A binder at this site must cover greasy side chains without stranding the charged and polar groups scattered among them. The surface is mostly helical, with leucines, isoleucines and aromatic rings lying beside lysine, arginine and several acids. It belongs to a P27 family phage terminase small subunit from Lactobacillales, and the binder is a nanobody. Nothing here is measured in a lab: structures and outcomes alike are computer predictions.

Target sequence: MAISLTKIKNTLLSKIDKEDSVEVEKVERYIYLVKLLRHLTDIVDKEGATTVTNNGPQKFTKPHPALVELSKINSQLIALEKTFNFRPVVKDKAKLAVLKNSDDDKRVSLV

Starting nanobody: QVQLVESGGGSVQAGGSLRLSCAASGYIFFQAVLGWFRQAPGKEREGVAALNILLAKTYYADSVKGRFTVSLDNAKNTVYLQMNSLKPEDTALYYCAATKNVLAPPFRPGAYDYWGQGTQVTVSA

A model of the two together, with the target as the first chain:
């Protein structure tokens, strides 16, 4: 059973600041790229991993062009993964309550 | 970067079942492919089952098709190998492996970047 994109999206959304539109755009882009990856894979499955290219009187076999695009999308997903600003989840900690957030400064201490 | 820890191995009589778990540090869906491998003493490591998470595809070695099932629990960050109708030839050390390469050949050990320490499965006649 493969994991659904909805579950991946919801997991990512639960770990970012949903009021940070940059982080939300990153989640949406991640999901878009995985959708594209799956679509291109379906094309390769139907057409085969190699294709015959006609160039006038010449014919030759080469790797399906979608394979290069799959690799590029894979690299973009890895790079995008590194850019997420995941929030630490800290609940019911007396130390957190003492630290009181004044404005933009949130601190997590796990002493 | 990712750490993988297998569990759920043990001893069982032929015809029995076991479920192996592979827990990952971090988010398991940041790995593209998760593979299960096994190695019996004196044998080469061989691929058993794999899950390409990004492509939503599963792969099984012919020797285990219909008996083994790979699955993923994203909430627990864990991949499972359900092993039914076990046979003595399934006796081996079972490993979980992962790679970020979406195009990794699923049963090539060299295509995987991260490996667990293994869990022993012993099936008695």
């Amino acid at each position: 059973m493969a994991i659904s994109l909805t579950k991946i999206k919801n997991t990512l959304l639960s770990k970012i600041d949903k009021e940070d539109s940059v982080e939300v755009e990153k989640v949406e882009r991640y999901i878009y790229l995985v959708k594209l990856l799956r679509h291109l894979t379906d094309i390769v499955d139907k057409e085969g991993a190699t294709t015959v290219t006609n160039n006038g009187p010449q014919k030759f076999t080469k790797p399906h062009p979608a394979l290069v695009e799959l690799s590029k999308i894979n690299s973009q997903l890895i790079a995008l993964e590194k850019t997420f600003n995941f929030r630490p989840v800290v609940k019911d900690k007396a130390k957190l309550a003492v630290l009181k957030n004044s404005d933009d400064d949130k601190r997590v201490s796990l002493v | 970067q990712v750490q993988l820890v297998e569990s759920g191995g043990g001893s069982v009589q032929a015809g029995g079942s076991l479920r192996l778990s592979c827990a990952a540090s971090g988010y398991i869906f940041f790995q593209a492919v998760l593979g299960w491998f096994r190695q019996a003493p004196g044998k080469e490591r061989e691929g058993v089952a794999a899950l390409n998470i990004l492509l939503a595809k599963t792969y099984y070695a012919d020797s285990v098709k219909g008996r083994f099932t790979v699955s993923l629990d994203n909430a627990k960050n864990t991949v499972y190998l359900q092993m039914n109708s076990l046979k003595p030839e399934d006796t081996a050390l079972y490993y979980c492996a992962a790679t970020k390469n979406v195009l990794a050949p699923p049963f090539r050990p060299g295509a995987y970047d991260y490996w667990g320490q293994g869990t022993q499965v012993t099936v008695s006649a």

Numbering is sequential along each chain rather than by an antibody scheme, and every replacement is in the binder. At the start, its CDR1 loop lays aromatic rings against target residues including Leu12 and Phe86. CDR2 meets the target helix bearing Leu37, Arg38 and Asp45, while CDR3 reaches the one bearing Asn74 and Glu81.

The first mutant has asparagine in place of Phe30, and it underperforms the starting design in silico by a wide margin. The ring lay against target Leu12, Tyr30, Glu81 and Phe86, and without it no reliable binding pose emerges. A short, polar amide is probably a poor cover for this largely hydrophobic patch.

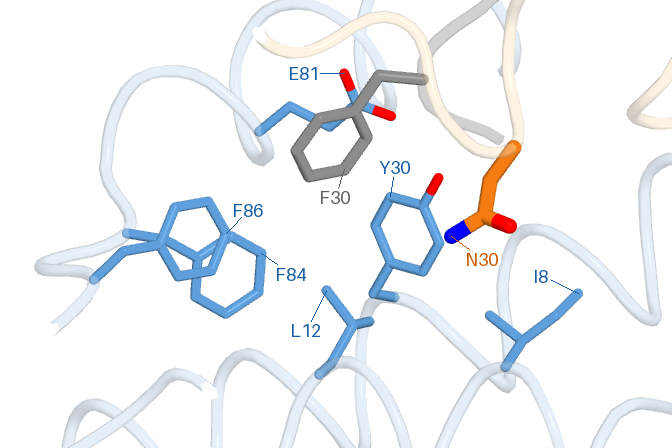
Asparagine (orange) in place of Phe30 (gray), with target residues in blue, including Leu12, Tyr30 and Phe86. Throughout, dashed lines are the polar contacts of just the one model drawn; the text goes by what most predictions agree on, which may be fewer bonds.

With phenylalanine in place of Leu55, glutamate in place of Lys57, asparagine in place of Lys100 and leucine in place of Val102, the next mutant greatly underperforms in silico. It cannot be placed with confidence. The lysines formed salt bridges with target Asp45 and Glu81, and Glu57 would set one acid against another, though no single replacement can be blamed.

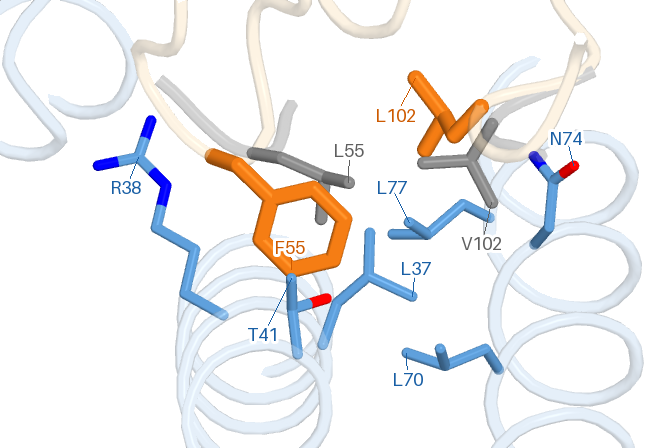
Phenylalanine in place of Leu55 and leucine in place of Val102, overlaid on the earlier pose near target Leu37, Thr41 and Asn74.

Valine in place of both Phe29 and Ala56, with phenylalanine in place of both Ile53 and Lys57, also underperforms badly in silico. The pose is uncertain. Plausible costs include losing the ring that covered target Ile8, Thr11 and Leu12, and the charge that paired with target Asp45.

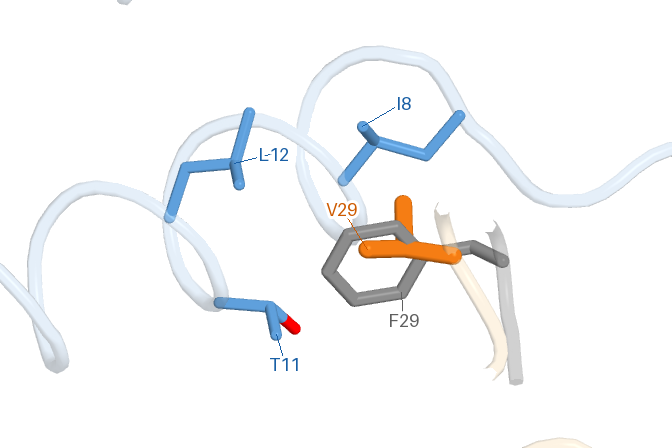
Valine in place of Phe29, beside target Ile8, Thr11 and Leu12.

A mutant with proline in place of Leu54 and arginine in place of Lys57 underperforms heavily in silico. The backbone hydrogen bond to target Arg38 and the salt bridge to target Asp45 survive, but these positions stop touching target Leu37 and Thr41. Binder Tyr27 also leaves target Thr11, Lys15 and Phe86, so the disturbance reaches another loop.

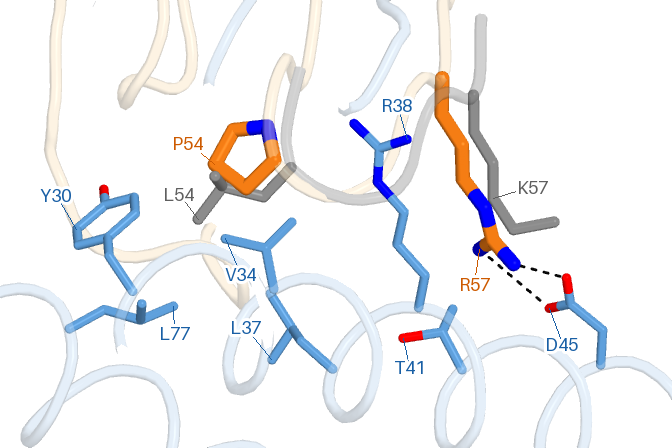
Proline in place of Leu54 and arginine in place of Lys57, near target Leu37, Arg38 and Asp45.

Next come glycine in place of Tyr27, methionine in place of Phe30, tryptophan in place of Leu54 and glutamine in place of Val102. Together they underperform severely in silico, yielding no dependable pose. All four original side chains rested on the target, so their separate effects cannot be untangled.

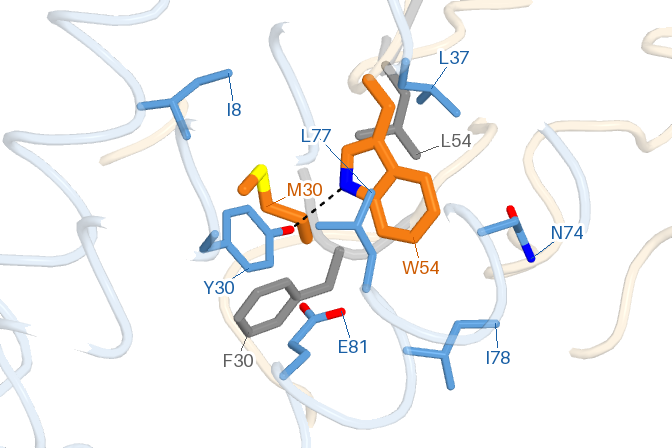
Tryptophan in place of Leu54 and methionine in place of Phe30, near target Tyr30, Leu37 and Glu81.

On its own, proline in place of Leu54 greatly underperforms the starting design in silico. Contact with target Leu37 goes, the binder shifts, and its Tyr27 again loses its partners. Proline shortens the side chain and constrains the backbone, which this version of the loop seems to tolerate poorly.

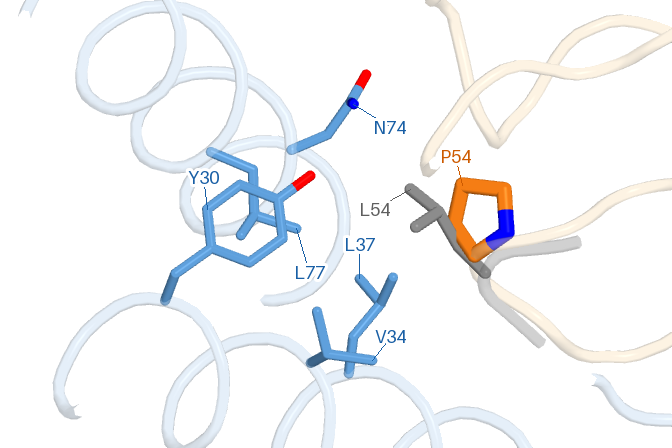
Proline in place of Leu54, near target Val34, Leu37 and Leu77.

Another mutant carries methionine in place of Phe30, arginine in place of Lys57, aspartate in place of Asn101 and alanine in place of Val102. It outperforms the starting design in silico and becomes the best design so far. Flexible, nonpolar Met30 keeps the ring's partners and adds target Phe84. Arg57, with its broad charged tip, pairs with target Asp42 as well as Asp45. Asp101 hydrogen-bonds to target Asn74, which asparagine only grazed, while Ala102 gives up valine's packing but keeps its backbone bond to that residue. All four carry forward and share the credit.

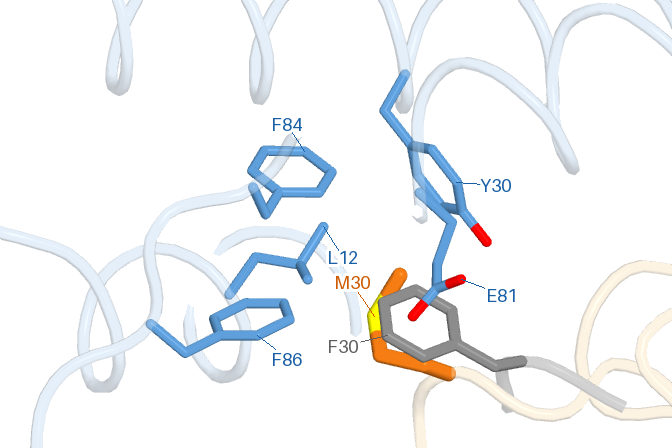
Methionine in place of Phe30, among target Leu12, Tyr30, Phe84 and Phe86.

Restoring lysine in place of Arg57 and valine in place of Ala102 gives a mutant that underperforms the best design so far in silico, and by a lot. Valine regains target Leu37, but the salt bridge to target Asp42 disappears, as does binder Asp101's bond to target Asn74. At least one of Arg57 and Ala102 therefore matters here, perhaps by supporting those polar links.

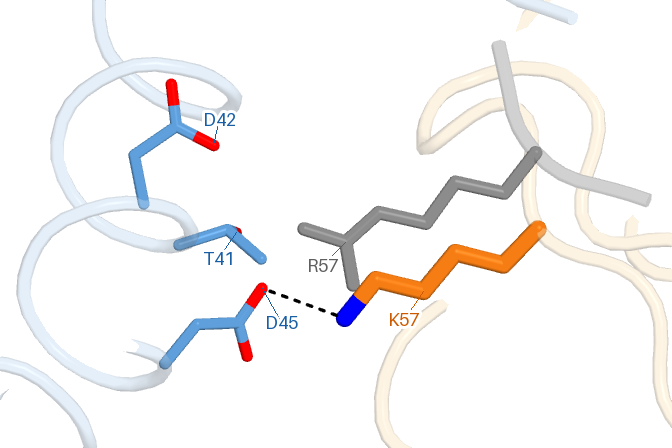
Lysine in place of Arg57, beside target Thr41, Asp42 and Asp45.

Phenylalanine in place of Leu54, valine in place of both Leu55 and Ala102, and tyrosine in place of Lys100 together underperform sharply in silico. No convincing complex forms. Tyrosine cannot keep the salt bridge to target Glu81, and Val55 may fall short of target Leu37 and Thr41, but neither explanation is tested separately.

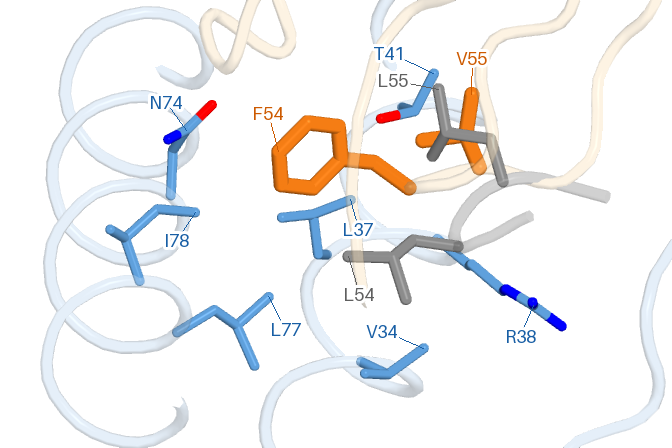
Phenylalanine in place of Leu54 and valine in place of Leu55, near target Val34, Leu37 and Thr41.

Glycine in place of Ala56 performs about level in silico with the best design so far, and is not kept. Either residue only brushes target Ile3 and Arg38, so the methyl group seems to contribute little.

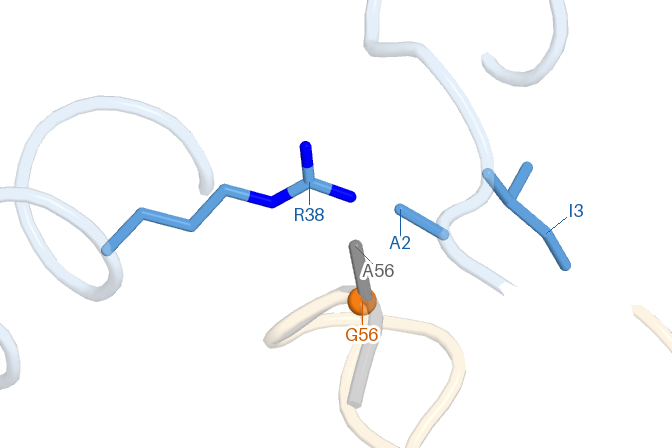
Glycine in place of Ala56, near target Ala2, Ile3 and Arg38.

With glutamine in place of Leu55 and arginine in place of Leu103, the mutant underperforms by a large margin in silico. Gln55 still touches target Leu37 and adds a hydrogen bond to target Thr41. Arg103, however, trades target Leu70 and Asn74 for Ser71, and binder Asp101 loses its bond to target Asn74. The new hydrogen bond may be outweighed by a loosened CDR3.

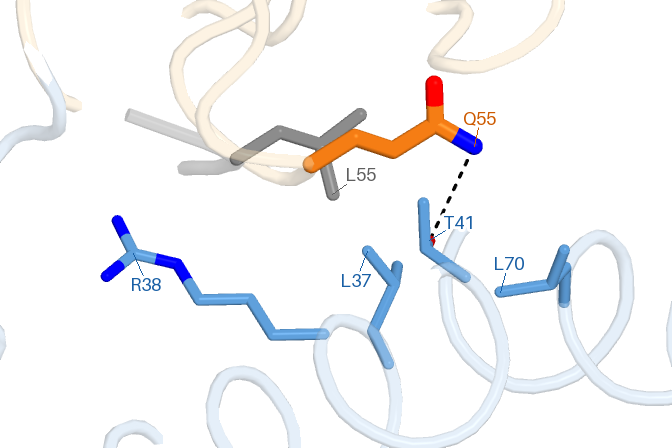
Glutamine in place of Leu55, near target Leu37, Arg38 and Thr41.

Proline in place of Leu54, now made in the best design so far, outperforms it in silico and is kept. The position releases target Tyr30 and Val34 but holds its backbone bond to target Arg38. As the binder shifts, its Ile28 settles on target Lys15 and Phe86, while its Tyr27 and Phe29 lose contacts. These exchanges do not clearly explain the gain. Since the same replacement hurt the starting design, its value depends on the surrounding sequence.

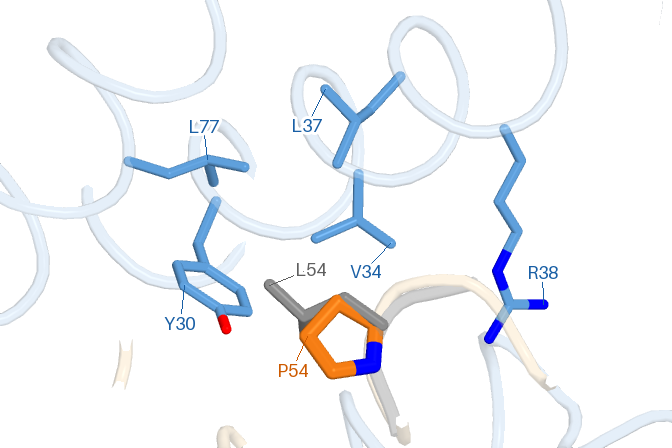
Proline in place of Leu54, near target Tyr30, Val34 and Arg38.

The next mutant, with valine in place of Ile53, phenylalanine in place of Arg57, isoleucine in place of Lys100 and glutamate in place of Asp101, underperforms drastically in silico. Its placement is unreliable. Nonpolar side chains cannot form the salt bridges to target Asp42, Asp45 and Glu81, a likely cost, although the two subtler replacements may contribute.

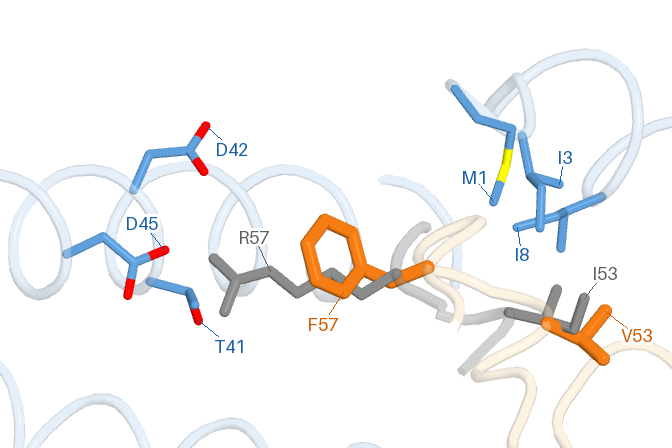
Phenylalanine in place of Arg57 and valine in place of Ile53, overlaid on the earlier pose near target Ile3, Asp42 and Asp45.

Glycine in place of Leu51, valine in place of both Leu55 and Ala56, and serine in place of Leu103 likewise underperform greatly in silico, with no trustworthy pose. Binder Leu55 covered target Leu37 and binder Leu103 covered target Leu70, so shortening both may expose hydrophobic surface. Leu51 hardly met the target but could support its own loop.

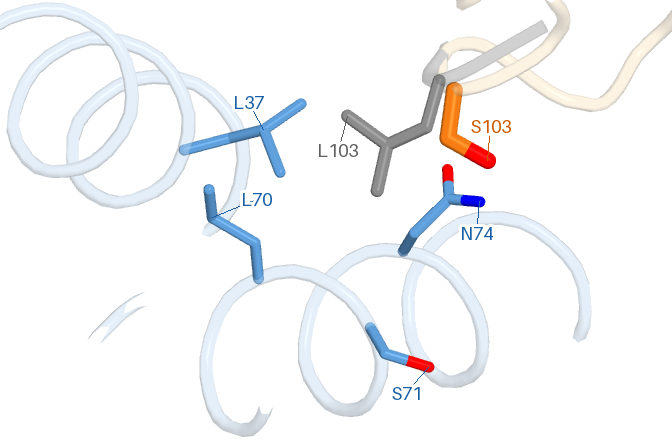
Serine in place of Leu103, overlaid on the earlier pose near target Leu70, Ser71 and Asn74.

A mutant with leucine in place of Gln31 and arginine in place of Leu55 outperforms the best design so far in silico, and both replacements are kept. Leu31 offers target Leu12 and Tyr30 a nonpolar neighbour and also reaches target Glu81. Arg55 stays against target Leu37 and Thr41 while hydrogen-bonding to the latter, plausibly because it combines a long hydrocarbon stem with a polar tip. Either replacement, or both, could account for the gain.

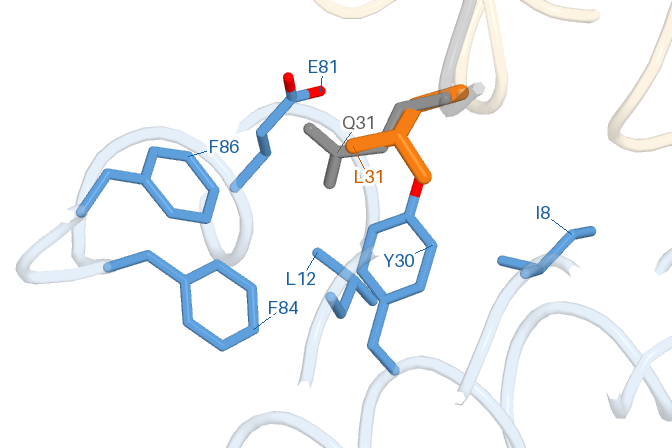
Leucine in place of Gln31, near target Leu12, Tyr30 and Glu81.

Threonine in place of Arg55, alone, underperforms steeply in silico. The contacts with target Leu37 and Thr41 give way to an uncertain pose. Threonine can hydrogen-bond too, but is probably too short, and its branched shape resembles the valine present in earlier underperforming mutants.

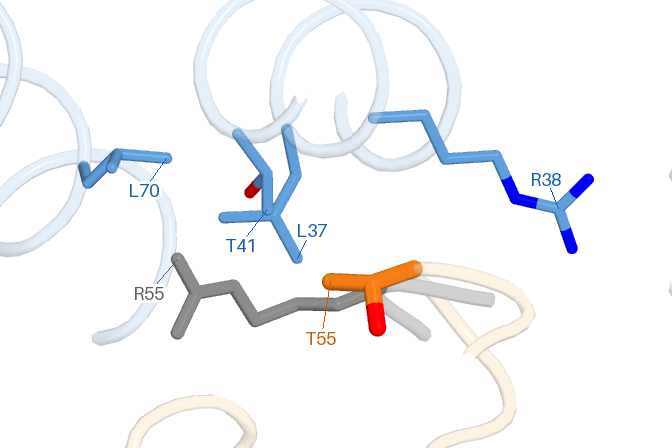
Threonine in place of Arg55, near target Leu37, Arg38 and Thr41.

With glycine in place of Met30, the mutant underperforms by far in silico. Methionine has by now moved onto target Ile3, Ile8 and Thr11, whereas glycine merely skims target Glu81. The binder shifts, pulling its Ile28 off target Lys15 and Phe86 and its Leu31 off target Leu12. A sizeable nonpolar side chain here appears to anchor the loop.

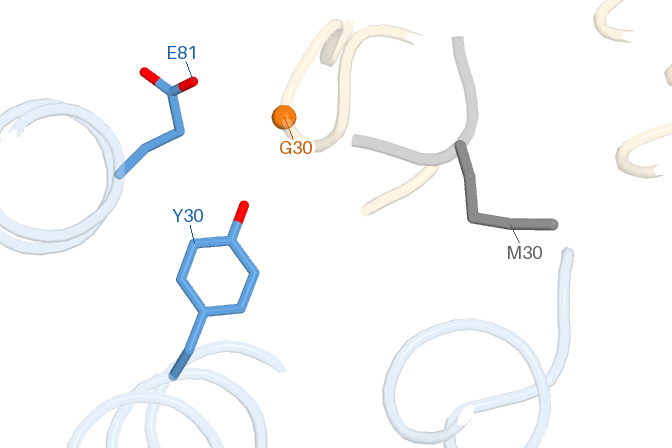
Glycine in place of Met30, with the earlier binder overlaid on the new pose near target Tyr30 and Glu81.

The best design overall is the one that introduces Leu31 and Arg55, and it also carries Met30, Pro54, Arg57, Asp101 and Ala102. It far outperforms the start in silico, with a confidently predicted interface.

Final nanobody: QVQLVESGGGSVQAGGSLRLSCAASGYIFMLAVLGWFRQAPGKEREGVAALNIPRARTYYADSVKGRFTVSLDNAKNTVYLQMNSLKPEDTALYYCAATKDALAPPFRPGAYDYWGQGTQVTVSA

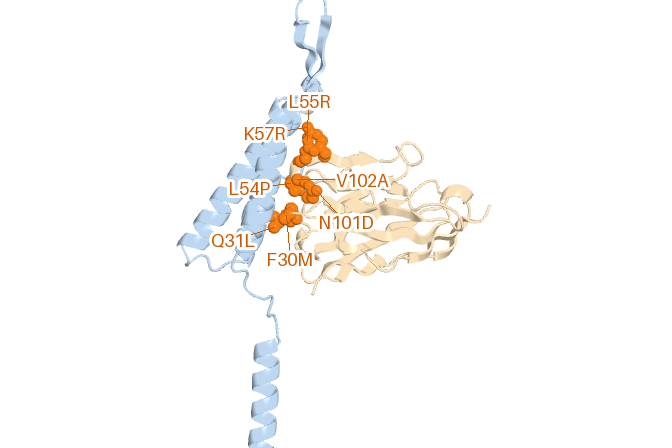
The final complex, with the target in pale blue, the binder in pale orange and side chains that differ from the start as orange spheres.

For this target, the predictions favor nonpolar side chains at binder positions 28, 30, 31 and 53, covering target Ile3, Ile8, Leu12, Tyr30 and Phe86. They favor a long side chain at binder position 55 across target Leu37 and Thr41, with the neighbouring backbone bonded to target Arg38. Positive charges at binder positions 57 and 100 meet target Asp42, Asp45 and Glu81. In CDR3, aspartate at 101 and alanine at 102 engage target Asn74, and leucine at 103 covers target Leu70, although these preferences, like the charges, rest on combined replacements.

The clearest things to avoid are a tiny or short polar residue at binder position 30 and a short one at 55. Removing the salt bridges also consistently accompanies poorer predictions. Proline at binder position 54 is favored only in the remodelled sequence, so it needs judging afresh whenever other residues change.